Substitutions in a minibinder against an RNA 2',3'-cyclic phosphodiesterase

The target was an RNA 2',3'-cyclic phosphodiesterase from Pseudomonadota.

Target sequence: MTRRLFIAIPVPEDISERLLMLEAEVAGASWRLPEHFHLTLRFIGDVDGAFARDIDHELGQIVAAPFEIALAGAGSFGGKEPSALWAGVDAPPDLARLASACERAVQRAGLPAEPRKYKPHVTLAYCNGTRDYDVANFLQDTSEFRTDRFWVDHFCMYSSRATKAGSRYVEEAVYPLVGTRAVP

Starting binder sequence: MKLTKEEQAKLIKERSYDLLVKRYPQHKSLFDALLKPGGHTEADYEYFIDIALWYFDNEEVSELLANKQ

A model of the two together, with the target as the first chain:
């Protein structure tokens, strides 16, 4: 039996409420709910239980300090055939470093390298039959969107499970961020 | 003349399979599931879009969806 896994930072409840306020009348958009909001650090894909345990072990070795981020701005994906709307992220370099640590951890567990630039975002909606004009209006209307800063003090491994209504995410493991300091 | 979700998934699968498998072999099982006639779920499509958003830029997706051979 395999599970579809990914690594992500959960969005706190108060920040999720602000994301819900971005929902607008965009034809063809299927808006996400608070239980779907996350900030992906690394996709894993379909793995069996033994491989999942190896990945979990490597992720558990990551040592990083907590940091603050904010969600800011909005964007789209799919070009002329819009497929998703997303919220942007205003983050210190710590976020990209954590994503790189996750990349190295999954490689140590046996996944191939994924040489793509890290593009932090939180998906707001999947689009089907949405016009690029309607997306442009949404982006214009949301250009000043910004949340309060919030702490990232853990990240998670999730499984993505099929339901009749789309994806359901199950938290499979939690990894606290507790920095290591040299003690003289 | 916007594509339905099913039509979009079919075009992506048909035009990009060899490229996607070569570039992202760890996601082969997802790509295989998307090739099944009428067999993929809403969750399969959502997971594919999540992967595509992370791996492709908008230009690459536009090329995949364009009528190129």
């Amino acid at each position: 039996m395999t599970r579809r896994l990914f690594i992500a930072i959960p969005v706190p409840e108060d920040i999720s409420e602000r994301l819900l306020m971005l929902e607008a009348e965009v034809a063809g958009a299927s808006w996400r709910l608070p239980e779907h909001f996350h900030l992906t650090l690394r996709f894993i894909g379909d793995v069996d239980g033994a491989f999942a345990r190896d990945i979990d072990h490597e992720l558990g070795q990551i040592v990083a300090a907590p940091f603050e981020i904010a969600l800011a701005g909005a964007g789209s994906f799919g070009g002329k055939e819009p497929s998703a709307l997303w919220a942007g992220v205003d983050a210190p370099p710590d976020l990209a470093r954590l994503a790189s640590a996750c990349e190295r951890a999954v490689q140590r567990a046996g996944l191939p390298a994924e040489p793509r630039k890290y593009k932090p975002h939180v998906t707001l909606a999947y689009c089907n039959g949405t016009r690029d004009y309607d997306v442009a209006n949404f982006l214009q209307d949301t250009s000043e969107f910004r949340t309060d800063r919030f702490w990232v003090d853990h990240f998670c491994m999730y499984s993505s499970r099929a339901t009749k209504a789309g994806s359901r995410y199950v938290e499979e493991a939690v990894y606290p961020l507790v920095g290591t300091r040299a003690v003289p | 003349m916007k594509l339905t979700k099913e039509e979009q998934a079919k075009l992506i699968k048909e035009r990009s399979y060899d490229l996607l498998v070569k570039r992202y072999p760890q996601h082969k099982s997802l790509f295989d599931a998307l090739l099944k006639p009428g067999g993929h779920t809403e969750a399969d499509y959502e997971y594919f879009i999540d992967i595509a958003l992370w791996y492709f830029d908008n230009e690459e997706v536009s090329e995949l969806l364009a009528n190129k051979q």

All structures and effects were computed, with each outcome drawn from a comparison of predicted interfaces and none from experiment.

The first mutant, D44E in helix 3 of the binder, weakened the modelled interaction. D44 had formed a salt bridge with target R4, whereas the mutant could not be placed reliably on the target. Glutamate keeps the charge but is longer by a methylene group, so the pairing may have depended on reach as well as charge. The starting design remained the current lead.

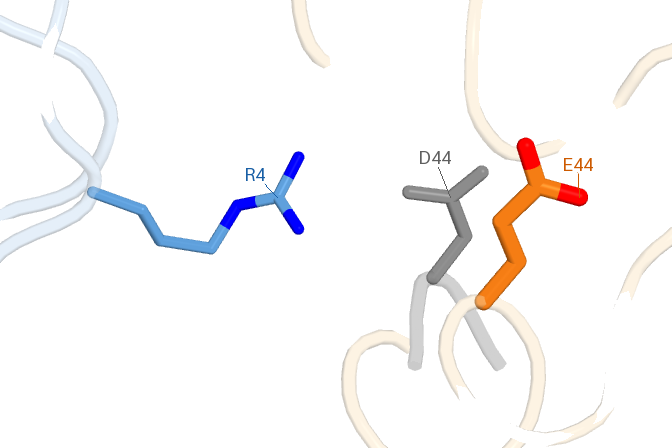
Binder substitution D44E near target R4, with the old side chain in gray, the new one in orange and target residues in blue. Here and below, any dashes link polar atoms that lie close in one sampled model; the text goes by what most predictions agree on, which may be fewer bonds.

L53M + W54F, also in helix 3, was predicted to stabilize the complex greatly. M53 kept the leucine's packing against target F77 and H121 and added A84, although a backbone hydrogen bond to K119 disappeared. F54 stayed against target F43 but exchanged L41 and R42 for T40, Y118 and H121. A flexible methionine beside a smaller ring may have fitted this aromatic surface more closely, but their contributions could not be separated. Both were carried forward in the current lead.

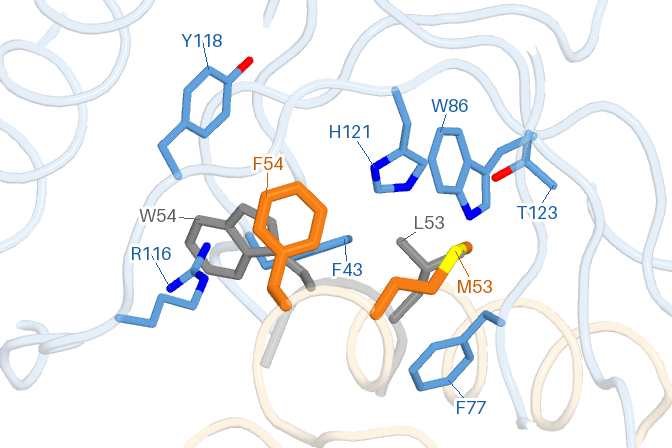
Binder substitutions L53M + W54F among target F43, F77, Y118 and H121.

With Q26L + Y45K, the modelled interaction was essentially unchanged. In a binder loop, L26 preserved the glutamine's contacts with target G45, L111 and D46 and added packing against I44. In helix 3, K45 lost the tyrosine's hydrogen bond to the backbone of target C127. A gain and a loss may have cancelled, or neither may have mattered much. The pair was not retained.

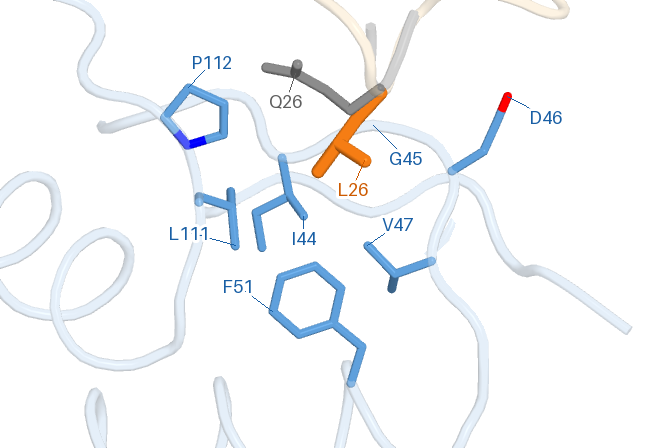
Binder substitution Q26L beside target I44, G45, D46 and L111.

Q8R, in helix 1, was predicted to destabilize the complex and was dropped. Neither glutamine nor arginine made a persistent contact with the target, and binder Y24 even gained packing against target P115. The contacts did not explain this result.

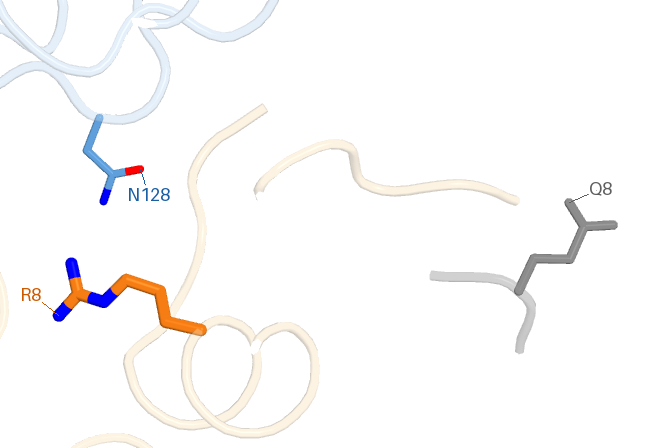
Binder substitution Q8R near target N128, with the old binder laid onto the new pose.

The modelled interaction became much weaker with D44Y + F56E, and no dependable binding arrangement emerged. Tyrosine removed the charge that had paired with target R4, while glutamate put a charge on a binder loop residue that had only grazed target F77. Given the earlier result at position 44, the lost salt bridge was a plausible cause, though F56E could have contributed. The current lead stood.

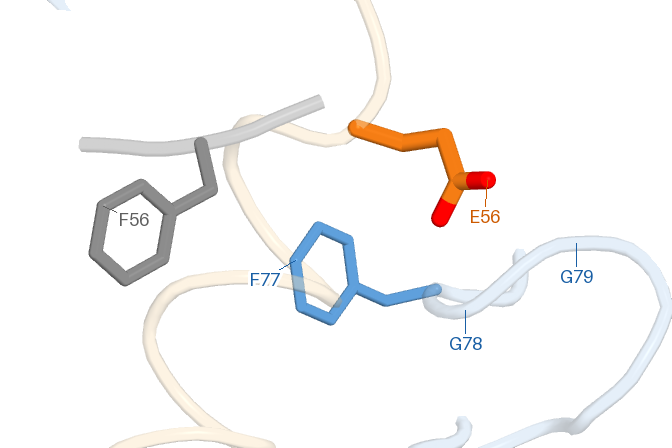
Binder substitution F56E near target F77, G78 and G79, with the mutant laid onto the earlier design's pose.

D44E, now made in the lead containing M53 and F54, was predicted to destabilize the complex severely and was again discarded. E44 held no lasting contact with the target, so the salt bridge to R4 was gone. Binder L30 also lost its packing against that arginine, and binder P25 and A43 lost contacts elsewhere. A negative charge alone was evidently insufficient at this position.

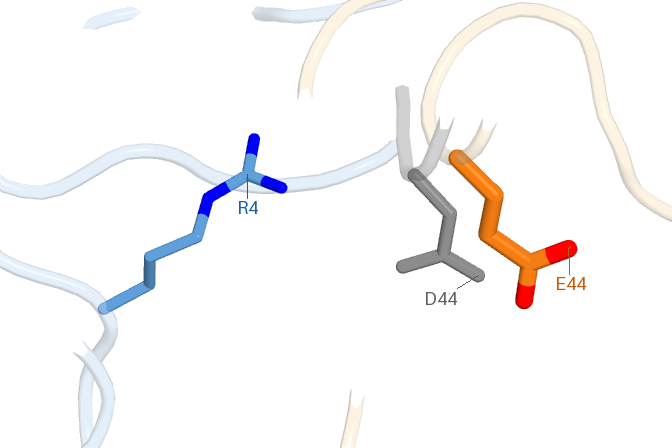
Binder substitution D44E beside target R4.

E42D + F54M, both in helix 3, left the modelled interaction much weaker. The shorter D42 only brushed target G166, against which glutamate had packed. M54 still met target T40, F43 and Y118 but no longer H121. Methionine lacks the broad, flat face of a ring, which may have mattered among these aromatic residues, although either substitution could have been responsible. Neither was kept.

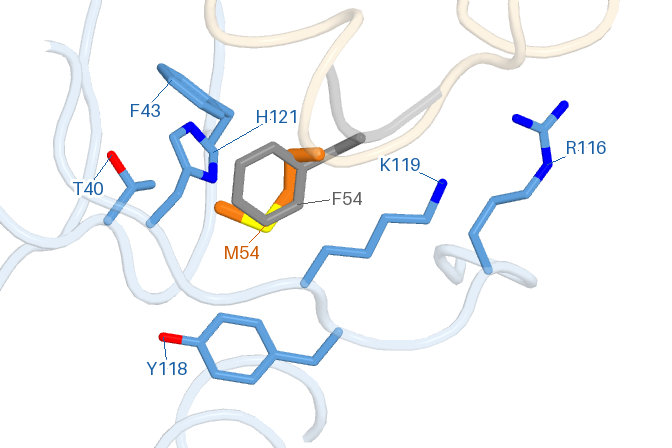
Binder substitution F54M among target T40, F43, Y118 and H121.

T41Y + F54W, in the same helix, strengthened the modelled interaction. Y41 made no stable contact, where threonine had lightly touched target A162. The restored tryptophan gave up target H121 but spread across T40 through F43, E114, R116 and Y118. It hydrogen-bonded to E114, which a phenylalanine side chain cannot do, and through its backbone to R116.

The binder also shifted, bringing L3 and K5 against target N128 and Q8 to target S83, while its P25 and Q26 lost contacts. The larger ring was a likely contributor, but an indirect effect of Y41 could not be excluded. This mutant became the current lead.

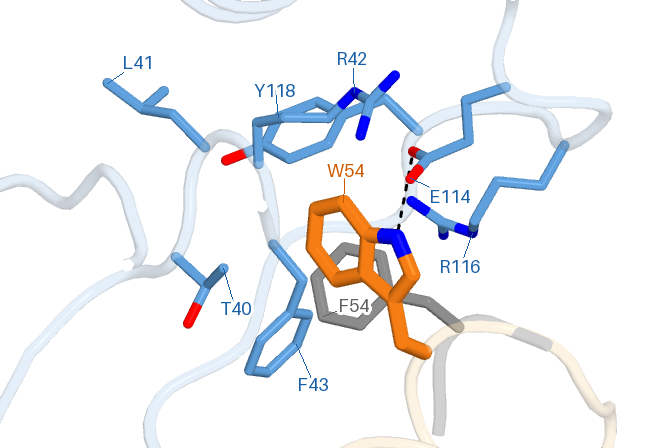
Binder substitution F54W against target T40 through F43, E114, R116 and Y118.

A large destabilization was predicted for A43L + E46L in helix 3, which gave no trustworthy model of the complex and was set aside. Binder E46 had formed a salt bridge with target R32, packed against Y126 and hydrogen-bonded to S167, including its backbone. A leucine side chain could supply none of these polar interactions. The added bulk at binder position 43, close to target A162, may also have interfered.

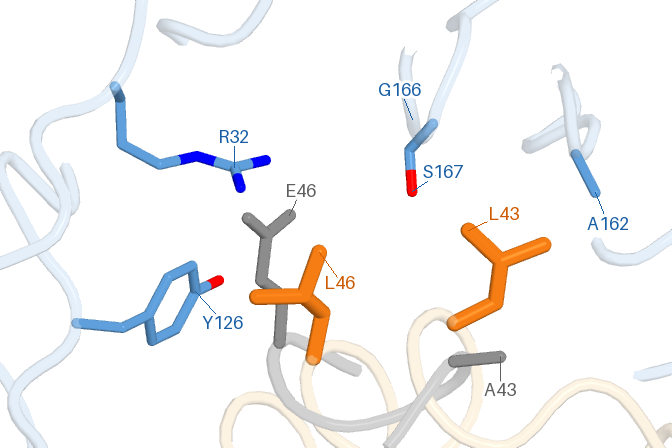
Binder substitutions A43L + E46L near target R32, Y126, A162, G166 and S167.

K36L + Y47S made the modelled interaction far weaker, leaving the binder's position uncertain. K36, in a binder loop, had formed a salt bridge with target D46, and Y47 in helix 3 had lain against target R4. The mutant thus removed both a complementary charge and a ring suited to packing on arginine. Their separate costs were unknown, and the current lead was kept.

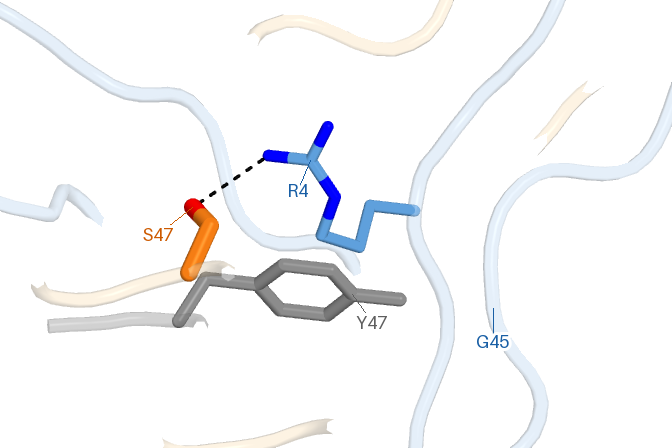
Binder substitution Y47S near target R4 and G45.

L30W, in helix 2, was predicted to stabilize the complex and became the current lead. Leucine had packed only against target P112. Tryptophan extended this to R42, L111 and E114 and hydrogen-bonded to the backbone of target I44. Binder H27, A33 and K36 gained contacts, while Q8 lost its hydrogen bonds. The indole, with its wide surface and hydrogen-bond donor, appeared well suited to bridging this target strand and loop.

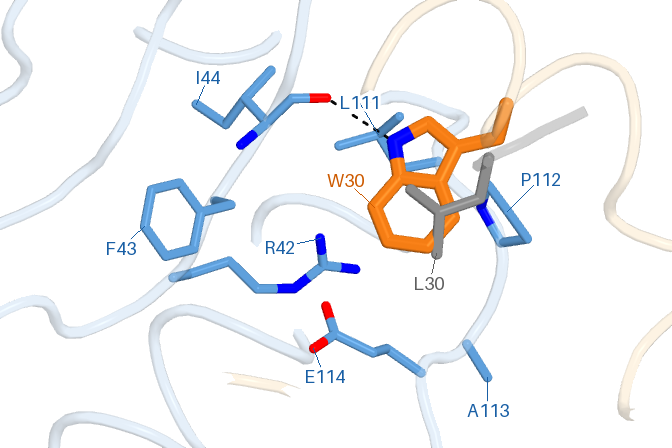
Binder substitution L30W among target R42, I44, L111, P112 and E114.

H40F, in the binder loop before helix 3, sharply weakened the modelled interaction and was not adopted. Histidine had rested against target A162, T163 and K164, but phenylalanine found no consistent contact. Binder W30 also lost its hydrogen bond to target I44. Aromatic character was apparently not enough, and the size or polarity of histidine may have mattered.

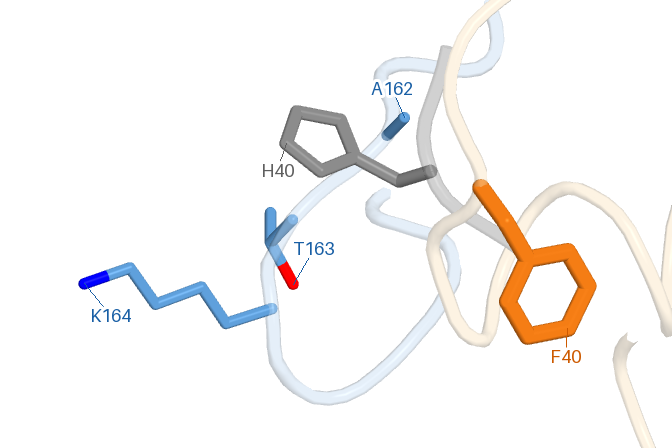
Binder substitution H40F near target A162, T163 and K164.

D44F was predicted to destabilize the complex strongly, so the current lead was unchanged. The neutral ring could not replace the salt bridge to target R4, and the mutant had no well-defined placement. Together with the glutamate and tyrosine mutants, this suggested that the position needed a side chain both short and acidic.

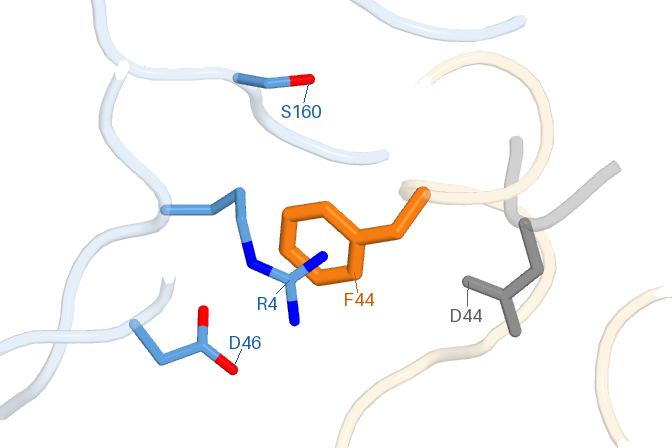
Binder substitution D44F near target R4, D46 and S160.

For T4A + W54Y, the modelled interaction was much weaker. A4, in the binder's opening loop, lost only a glancing contact with target N128. Y54 packed against target F43 and R116 and hydrogen-bonded to the latter, but relinquished T40, L41, R42, Y118 and the bond to E114. Binder K36 also lost its salt bridge. Reduced coverage at position 54 seemed the likelier cause, though it was not isolated. Both substitutions were dropped.

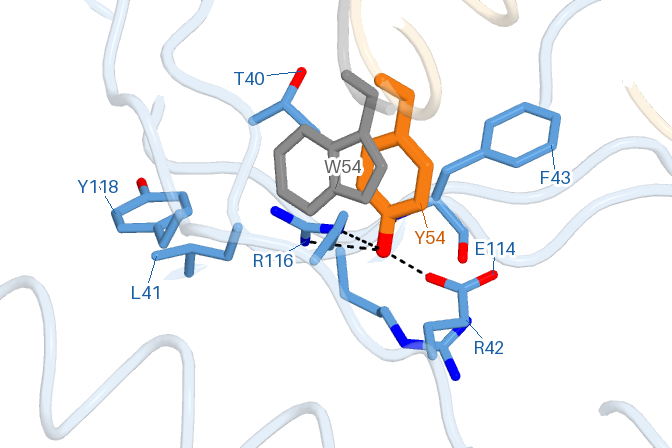
Binder substitution W54Y among target T40 through F43, E114, R116 and Y118.

W30L + H40A was predicted to destabilize the complex greatly and was not retained. The binder moved, leaving L30 against target R4 and out of the site that tryptophan had filled. A40 lost the histidine's contacts with target A162 through K164, and binder K2 and K5 lost contacts too. The result agreed with the earlier single substitutions, which had favored W30 and H40.

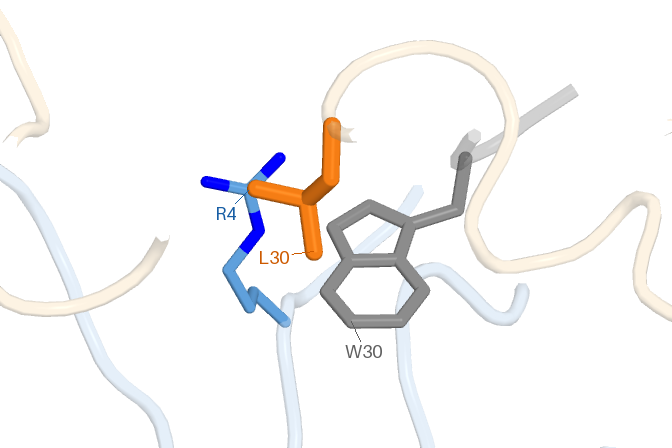
Binder substitution W30L near target R4, with the old binder laid onto the new pose.

The best design overall was the L30W mutant, which differed from the start by L30W + T41Y + L53M, with W54 restored. Its interface was modelled with confidence, and its predicted interaction was far stronger than that of the starting design.

Final binder sequence: MKLTKEEQAKLIKERSYDLLVKRYPQHKSWFDALLKPGGHYEADYEYFIDIAMWYFDNEEVSELLANKQ

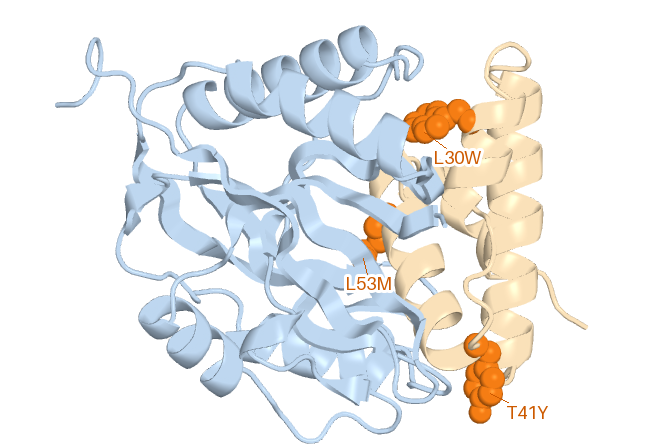
The final complex, with the target in pale blue, the binder in pale orange and side chains that differ from the start as orange spheres.

The predictions favored an interface carried by binder helix 3 and supported by helix 2 and the loop between them. Single substitutions gave the clearest preferences: aspartate at binder position 44 for target R4, tryptophan at 30 between target R42 and P112, and histidine at 40 against target A162 through K164. Paired substitutions pointed less certainly to methionine at binder position 53 against target F77 and H121, and a large ring at 54 over target F43, preferably tryptophan in the later leads. They also supported keeping binder E46 for target R32 and S167, binder K36 for target D46, and binder Y47 against target R4. The models disfavored lengthening or neutralizing D44, replacing H40 with a nonpolar residue, and shrinking the tryptophans of the final design.